# Mutating a nanobody against UniProt O13800

The target is the protein with UniProt accession O13800.

Target sequence: MNQVTQFSGNSANLMLYWILKSYYSRFDRIMWIDTLGTFNPAALPLPCLEKTMLVRSFDAQGLKDAVDELESNLKSSEDQAYALCIDSFSNPIGLLMAQGNISFAHAFMMTLGRKCRILTRKFRLAVYLSTSLVYIKQLHLSKPALGNSWPFCLDHSYILEDQQHNKCLVHCNQSRKDLLGCSQLFLLLKGSFTHEYLTIDFYNGTPVSVSSKLHVSPSLYHSSTLNSPS

Starting nanobody, numbered sequentially along the chain: DVQLVESGGGLVQPGGSLRLSCAASGRTFSSYAVGWFRQAPGKEREFIGAISGSGGSTYYAVSEKGRFTISRDNSKNTLYLQMNSLRPEDTAVYYCAAKEYFRAVSYSDYDYWGQGTLVTVSS

Predicted structure:
Amino acid sequence: MNQVTQFSGNSANLMLYWILKSYYSRFDRIMWIDTLGTFNPAALPLPCLEKTMLVRSFDAQGLKDAVDELESNLKSSEDQAYALCIDSFSNPIGLLMAQGNISFAHAFMMTLGRKCRILTRKFRLAVYLSTSLVYIKQLHLSKPALGNSWPFCLDHSYILEDQQHNKCLVHCNQSRKDLLGCSQLFLLLKGSFTHEYLTIDFYNGTPVSVSSKLHVSPSLYHSSTLNSPS
Amino acid sequence: DVQLVESGGGLVQPGGSLRLSCAASGRTFSSYAVGWFRQAPGKEREFIGAISGSGGSTYYAVSEKGRFTISRDNSKNTLYLQMNSLRPEDTAVYYCAAKEYFRAVSYSDYDYWGQGTLVTVSS
């Protein structure tokens, strides 16, 4: 709680459902910003849905407006705990960049990311973001989208690498120094931690189990399984 | 000021669909955030959802599990509520409401209200 956490990859939105399914009782209110139109209410328990505000915003301005709405709500209810889930953060930013003014899109993104982080420090707010991966052909690797400056807006970043049989490896990409690598994700998901990787088993798009493994480490940034088109 | 008039209510069978309209007159509709509320007999008024002045963001109380969809057409100064998979517990008077100032479009205080339209879901 009180941190900005990113999950990157094709299954990243399923982590957002897992987090809410596991922890919705810790929050008084939840805002879910759906930038893809893919929100699935069947993935969450009814008590979680009853405290959830769904926002559908398909461009960068709509995303900003939703965060401004959250800020207004936080100011009027400072003793309440909030979760903000954004699925996906990268899509509307990517669309803005595609309009040709890259400097403006980058400044917009950084301003919004900084605002999210400031809000987590000022209020009882946890922020969970999903982003896409981009494939770097020269290195045969996949990295989180949004470039080199974006991680300065994050406290934690995790990469989800899809596996066969509805499983997913979760790699720590970035964590705050005082939490020593991957331990924050493991605390979030299981109430304990390891310093390796999590394997998440999915059934019908819903996480059903989480296990940690030592020395389970396919190449973190090598992937031929990234889905087009997004 | 803005004046709001709801229409499209009526009797519908369980499982059916209904589309409500809210016609706005007065000041420029696009400068208002607008939303839908309902009040069942003996219950407090309940927020359903809202849409920003530009129409770029829609907000929903998710307990309806996606059965309701809000939209607006600023060229017609009209707000819509599409209701699907209706149940007897959806029986209520449905109100549209508007806020003059765009800042918080969720369940915050609304300044202007329509008179309401009755929806009855009964076999």
């Amino acid at each position: 709680m009180n941190q900005v956490t990113q999950f990157s990859g094709n299954s990243a939105n399923l982590m957002l459902y897992w987090i809410l399914k596991s922890y919705y009782s810790r929050f008084d209110r939840i805002m879910w910003i759906d930038t893809l139109g893919t929100f699935n209410p069947a993935a969450l328990p009814l008590p979680c849905l009853e405290k959830t505000m769904l926002v559908r915003s398909f461009d960068a301005q709509g995303l900003k407006d939703a965060v401004d709405e959250l800020e207004s709500n936080l100011k009027s209810s400072e003793d309440q705990a909030y979760a903000l889930c954004i699925d996906s953060f990268s899509n509307p930013i990517g669309l803005l960049m595609a309009q040709g003014n890259i400097s403006f899109a980058h400044a917009f993104m950084m301003t919004l990311g900084r605002k999210c982080r400031i809000l987590t420090r000022k209020f009882r707010l946890a922020v969970y973001l999903s982003t896409s991966l981009v494939y770097i052909k020269q290195l045969h690797l996949s990295k989180p989208a949004l470039g080199n400056s974006w991680p300065f807006c994050l406290d934690h970043s995790y990469i989800l690498e899809d596996q066969q049989h509805n499983k997913c490896l979760v790699h720590c990409n970035q964590s705050r120094k005082d939490l020593l690598g991957c331990s924050q994700l493991f605390l979030l998901l299981k109430g304990s931690f390891t310093h390796e990787y999590l394997t998440i088993d999915f059934y019908n798009g819903t996480p059903v189990s989480v296990s940690s493994k030592l020395h389970v480490s396919p190449s973190l940034y090598h992937s031929s399984t990234l889905n087009s088109p997004s | 000021d803005v004046q709001l008039v709801e229409s499209g209510g009526g009797l519908v069978q369980p499982g059916g669909s209904l589309r409500l309209s809210c016609a706005a007159s007065g000041r420029t509709f696009s400068s208002y955030a607008v939303g839908w509320f309902r009040q069942a007999p003996g219950k407090e008024r309940e927020f359903i959802g809202a849409i920003s002045g530009s129409g770029g963001s829609t907000y929903y109380a998710v307990s309806e599990k996606g059965r309701f969809t809000i939209s607006r057409d600023n060229s017609k100064n009209t707000l819509y509520l599409q209701m699907n998979s209706l149940r007897p517990e959806d029986t209520a008077v449905y109100y549209c409401a508007a806020k003059e100032y765009f800042r918080a479009v969720s369940y915050s205080d609304y300044d202007y209200w329509g008179q309401g339209t009755l929806v009855t879901v009964s076999s």

Every structure and binding outcome described here is computed, not measured.

## Step 1

V62I+K65W+R103T is made on the starting nanobody, the first template. In the binder's framework, Val62 rests against target Leu49 and Thr52, and Lys65 grazes target Pro41 and Leu46. Arg103 in CDR3 just reaches target Glu69 and Ser72.

The variant ranks about level, so the template stays. Ile62 meets target Phe39, Leu49 and Leu54, Trp65 lies against target Pro41, and Thr103 hydrogen-bonds to target Glu69. These new contacts bring no clear net gain.

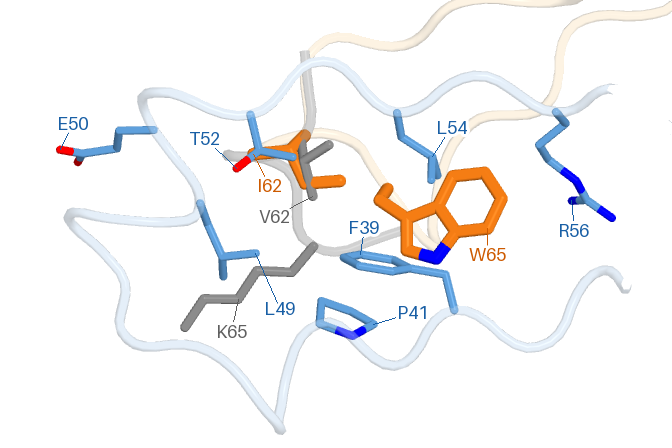
V62I+K65W near target Phe39, Pro41, Leu49 and Leu54, with old side chains gray, new ones orange and target residues blue. These views use one predicted model apiece and draw its polar contacts as dashes; the text follows the consensus of the predictions, so the two can differ.

## Step 2

R103T+Y107W changes two CDR3 residues: the peripheral Arg103, and Tyr107, which leans on target Met53.

The calculation has no real preference, and neither mutation is kept. Trp107 retains target Met53 and adds target Arg29, while Thr103 only skims target Glu69. The larger ring appears tolerated without being useful.

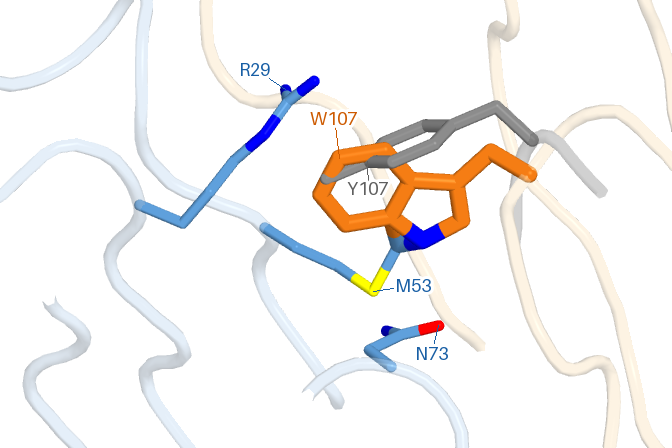
Y107W beside target Arg29, Met53 and Asn73.

## Step 3

R103T+S106F again replaces binder Arg103, now along with Ser106, whose backbone hydrogen-bonds to target Glu69.

This pair is probably inferior by the score and is set aside. Phe106 spreads across target Met31, Met53, Glu69 and Asn73, but the backbone bond is gone, and Thr103 stays marginal. The added surface may not repay the lost polar contact.

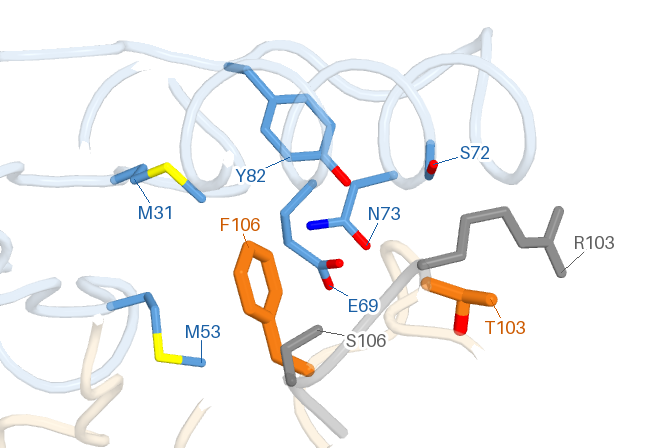
S106F+R103T with target Met31, Met53, Glu69, Ser72 and Asn73.

## Step 4

V62F+R103T combines the same CDR3 mutation with a replacement for binder Val62, which touches target Leu49 and Thr52.

The variant is predicted to strengthen binding and becomes the template. Phe62 sits among target Phe39, Pro41, Leu49 and Leu54, and binder Lys65 now settles against target Leu46. Thr103 hardly engages the target. An aromatic ring plausibly covers this hydrophobic patch more fully than valine, although neither mutation is tested alone.

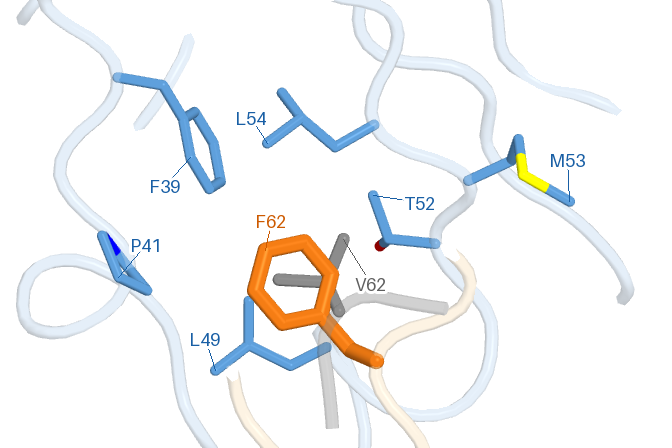
V62F among target Phe39, Pro41, Leu49 and Leu54.

## Step 5

F62V+A104R takes the binder's ring out of that patch and replaces CDR3 Ala104, which brushes target Glu69.

The result ranks lower, leaving the template unchanged. Val62 touches target Leu49, Thr52 and Leu54 but falls short of Phe39 and Pro41, and binder Lys65 loses target Leu46. Arg104 gains a backbone hydrogen bond to target Glu69 and contact with target Asn73. Reduced hydrophobic coverage is a likely cost, though the arginine may also contribute.

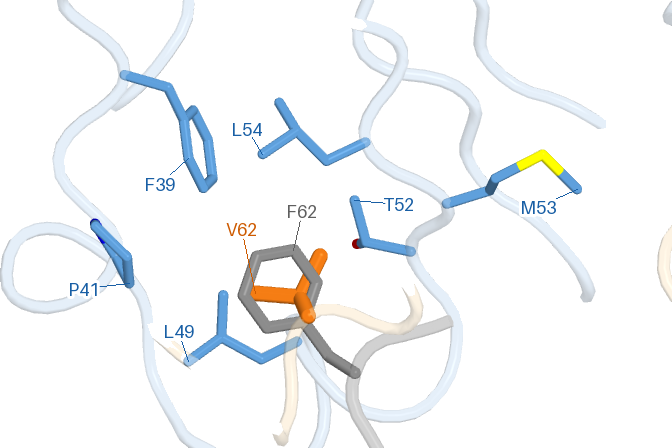
F62V with target Phe39, Pro41, Leu49, Thr52 and Leu54.

## Step 6

S52R alters a single CDR2 serine that has no lasting contact with the target.

The calculation favors it, and Arg52 joins the template. The new side chain lies along target Asp65 and forms a salt bridge with target Glu69. These acidic residues are one helical turn apart, and arginine's length and positive charge probably let it engage a surface that serine leaves unused.

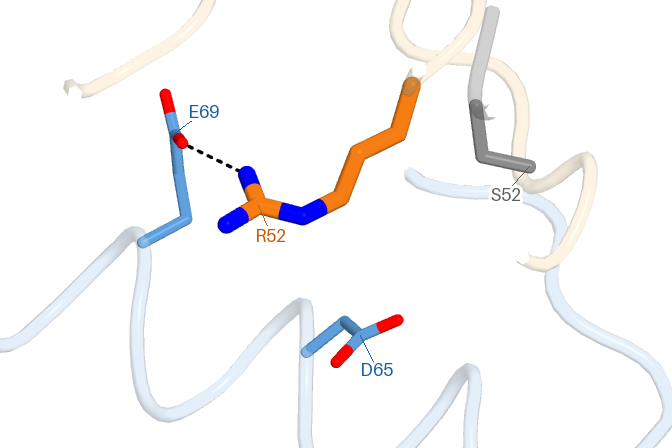
S52R facing target Asp65 and Glu69.

## Step 7

R52S+A61T+F62V changes three binder residues. Arg52 engages target Asp65 and Glu69, framework Ala61 lightly touches target Thr52 and Met53, and Phe62 contacts target Phe39, Leu49 and Leu54.

The variant ranks far lower and is dropped. The prediction finds no reliable placement for the nanobody, so there are no new contacts to interpret. Removing an electrostatic and a hydrophobic anchor together could explain this, but the effect of Thr61 cannot be separated.

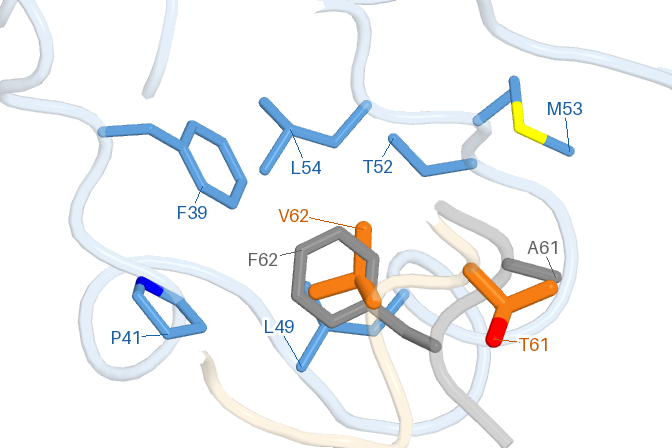
F62V+A61T near target Phe39, Leu49, Thr52, Met53 and Leu54.

## Step 8

R52S+F62I replaces binder Arg52, at the target's acidic helix, and binder Phe62, in its hydrophobic patch.

The calculation probably disfavors this pair, so the template holds. The nanobody shifts: Ser52 hydrogen-bonds to target Glu50, and Ile62 lands on target Ser72, away from the patch. Isoleucine occupies the patch in step 1, so it can fit there, but this combination may hold the orientation less firmly.

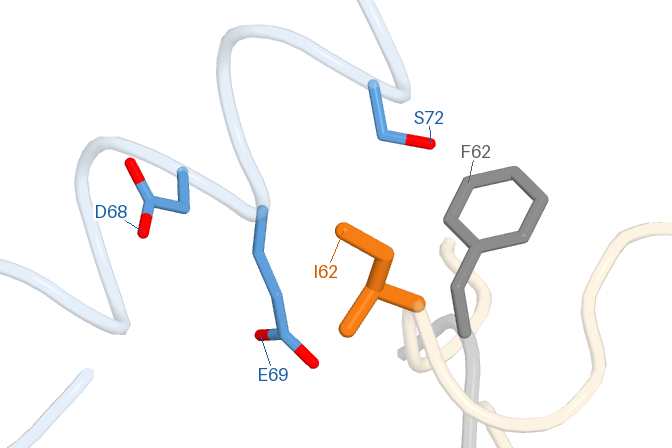
F62I near target Asp68, Glu69 and Ser72, with the old binder laid onto the new pose.

## Step 9

R52S+T58Y+F62V returns binder Arg52 and Phe62, at the acidic helix and hydrophobic patch, to their starting residues. It also replaces CDR2 Thr58, which pairs backbone to backbone with target Arg56.

The combination is predicted to weaken binding and is not kept. Tyr58 preserves the backbone bond and touches target Phe58, but Ser52 makes no salt bridge and Val62 misses target Phe39. The binder also moves, taking Val105 away from target Glu69. Whatever tyrosine offers, it seems unable to offset the two reversions.

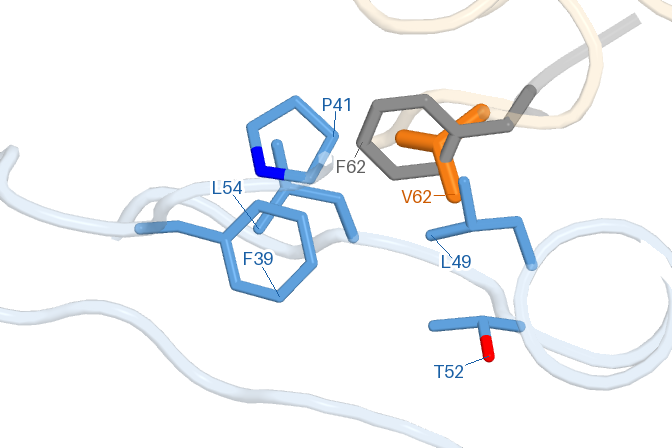
F62V beside target Phe39, Pro41, Leu49, Thr52 and Leu54.

## Step 10

R52T+F62L+K65Y changes binder Arg52, bridged to target Glu69; binder Phe62, in the hydrophobic patch; and binder Lys65, against target Leu46.

Predicted binding is essentially unchanged, and so the template remains. Thr52 makes no persistent contact. Leu62 covers target Phe39, Leu49, Thr52 and Leu54 and adds a backbone hydrogen bond with target Thr52, while Tyr65 spans target Leu46 and Leu49. Fuller contact around the patch may compensate for the missing salt bridge.

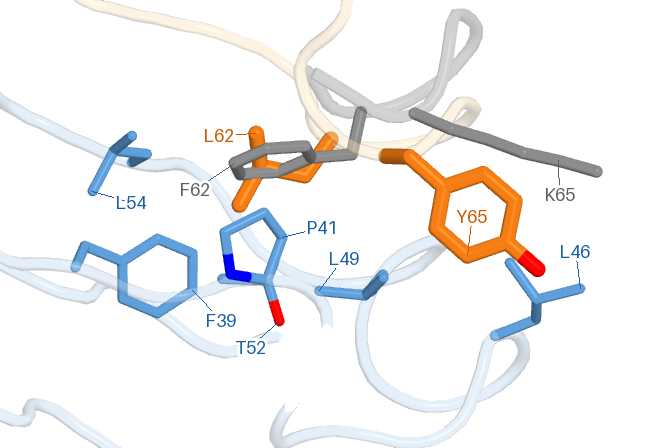
F62L+K65Y with target Phe39, Leu46, Leu49, Thr52 and Leu54.

## Step 11

S54R+T58E places two charges in CDR2. Binder Ser54 has no stable partner, and Thr58 holds target Arg56 through the backbone.

This variant is superior by the score, and both mutations enter the template. Arg54 lies against target Gln61 and forms a salt bridge with target Asp65. Glu58 keeps the backbone bond and adds a salt bridge to target Arg56. Each new charge meets its opposite, which probably explains the gain, though their separate shares are unknown.

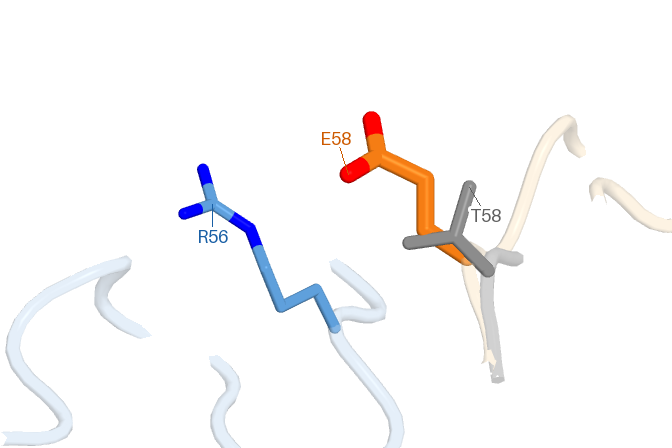
T58E alongside target Arg56.

## Step 12

Y59F+F102T+A104L removes the hydroxyl from CDR2 Tyr59, which lies over target Met53, Val55 and Glu69. In CDR3, Phe102 now has no consistent contact, and Ala104 grazes target Glu69 and Ser72.

The set is predicted to diminish binding and is discarded. Phe59 loses target Met53, and Thr102 stays unengaged. Leu104 gains a backbone hydrogen bond to target Glu69 as binder Val105 loses its own. Either altered seating of the ring or a rearranged CDR3 could be responsible.

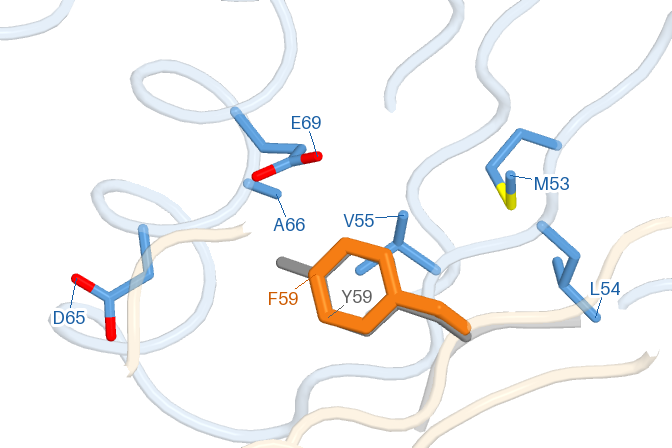
Y59F among target Met53, Val55, Asp65 and Glu69.

## Step 13

F102T+S106F replaces the binder's unengaged Phe102 and its Ser106, which in this template only just reaches target Glu69.

The ranking hardly moves, and the template is retained. Phe106 contacts target Met31, Met53, Glu69 and Asn73, this time with a backbone hydrogen bond to Glu69. Thr102 makes no contact, and binder Tyr59 loses target Glu69. Gains and losses may cancel; as in step 3, the broader contact brings no evident benefit.

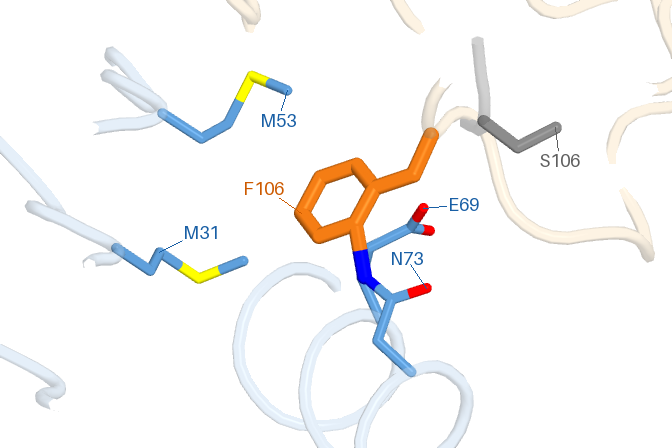
S106F against target Met31, Met53, Glu69 and Asn73.

## Step 14

S57T+A104L adds a methyl group to binder Ser57, a CDR2 residue hydrogen-bonded to the target's own Ser57. It also enlarges binder Ala104, at the edge of target Glu69 and Ser72.

The calculation disfavors the pair, and neither is carried forward. Thr57 keeps the serine's contacts, Leu104 meets target Ser72, and binder Tyr59 and Ser106 gain hydrogen bonds to target Glu69. The contacts do not explain the decline. A104L also appears in step 12, making it a suspect without isolating it.

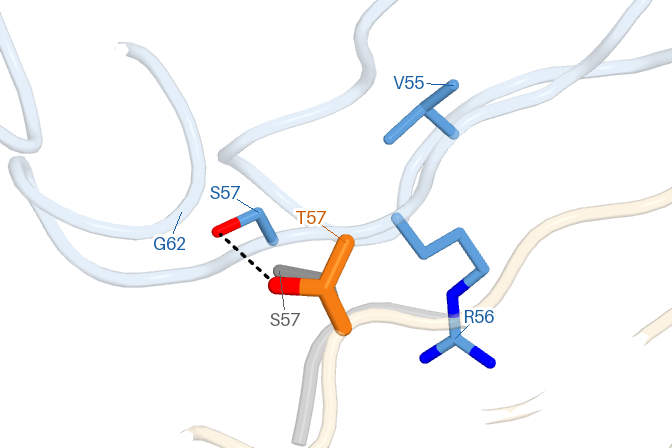
S57T near target Val55, Arg56, Ser57 and Gly62.

## Step 15

R52N puts a shorter, neutral side chain in place of binder Arg52, which now forms salt bridges with target Asp65 and Glu69.

The variant is about equal by the score, so Arg52 stays. Asn52 hydrogen-bonds to target Asp65, binder Arg54 adds packing against that aspartate, and binder Ser106 hydrogen-bonds to target Glu69. With Arg54 supplying positive charge nearby, a neutral hydrogen-bonding residue may be enough at position 52.

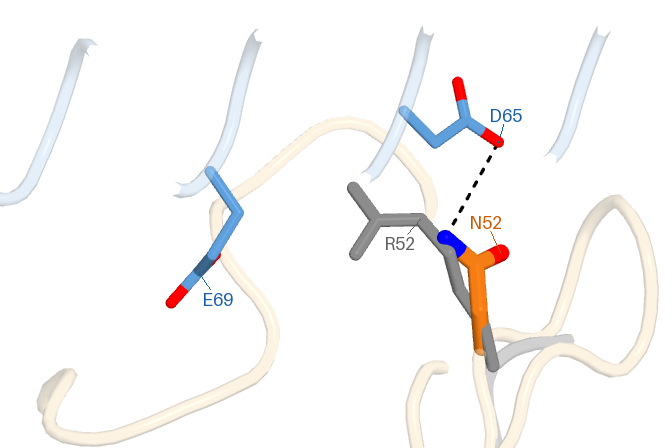
R52N opposite target Asp65 and Glu69.

## The final design

The best design is the template from step 11, carrying S52R+S54R+T58E+V62F+R103T. It ranks far higher than the starting nanobody, and its interface is predicted with moderate confidence.

Final sequence: DVQLVESGGGLVQPGGSLRLSCAASGRTFSSYAVGWFRQAPGKEREFIGAIRGRGGSEYYAFSEKGRFTISRDNSKNTLYLQMNSLRPEDTAVYYCAAKEYFTAVSYSDYDYWGQGTLVTVSS

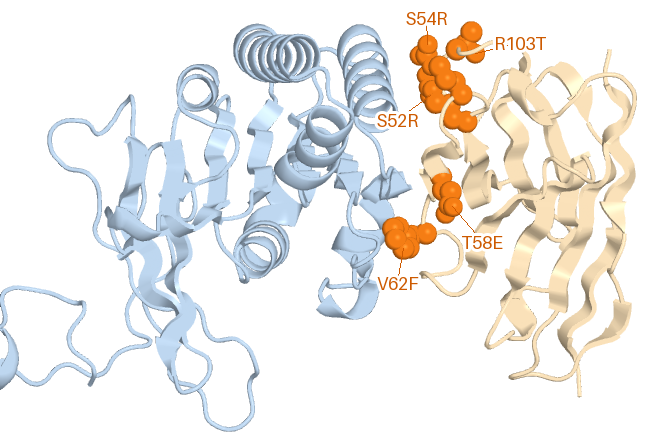
The whole final complex, with the target pale blue, the binder pale orange and side chains that differ from the start as orange spheres.

## What this target wants from a binder

The predictions favor an interface carried mainly by CDR2 and the adjoining framework. Binder positions 58 and 60 form backbone hydrogen bonds with the target strand at Arg56 and Leu54. Binder Phe47, Tyr59 and Tyr60 cover that strand's Met53, Leu54 and Val55, and binder Ser57 adds a hydrogen bond. Variants changing binder Ser57 or Tyr59 rank lower, though always alongside other mutations.

At binder position 62, the favored designs place a large hydrophobic side chain against target Phe39, Pro41, Leu49 and Leu54. Phenylalanine serves, and leucine holds level in a combination that includes Tyr65. Every variant that returns to valine ranks lower.

The calculations also favor complementary charges: arginines at binder positions 52 and 54, facing the helix that bears target Asp65 and Glu69, and glutamate at 58, facing target Arg56. Once Arg54 and Glu58 are present, asparagine does about as well at 52.

CDR3 supplies a backbone hydrogen bond from Val105 to target Glu69, and extra bulk in this loop shows no predicted benefit. Larger aromatics at 106 or 107 appear in variants that are level or probably inferior, and every combination that enlarges Ala104 ranks lower. The predictions argue for keeping that residue small, and against giving up both the CDR2 salt bridges and the coverage of the hydrophobic patch.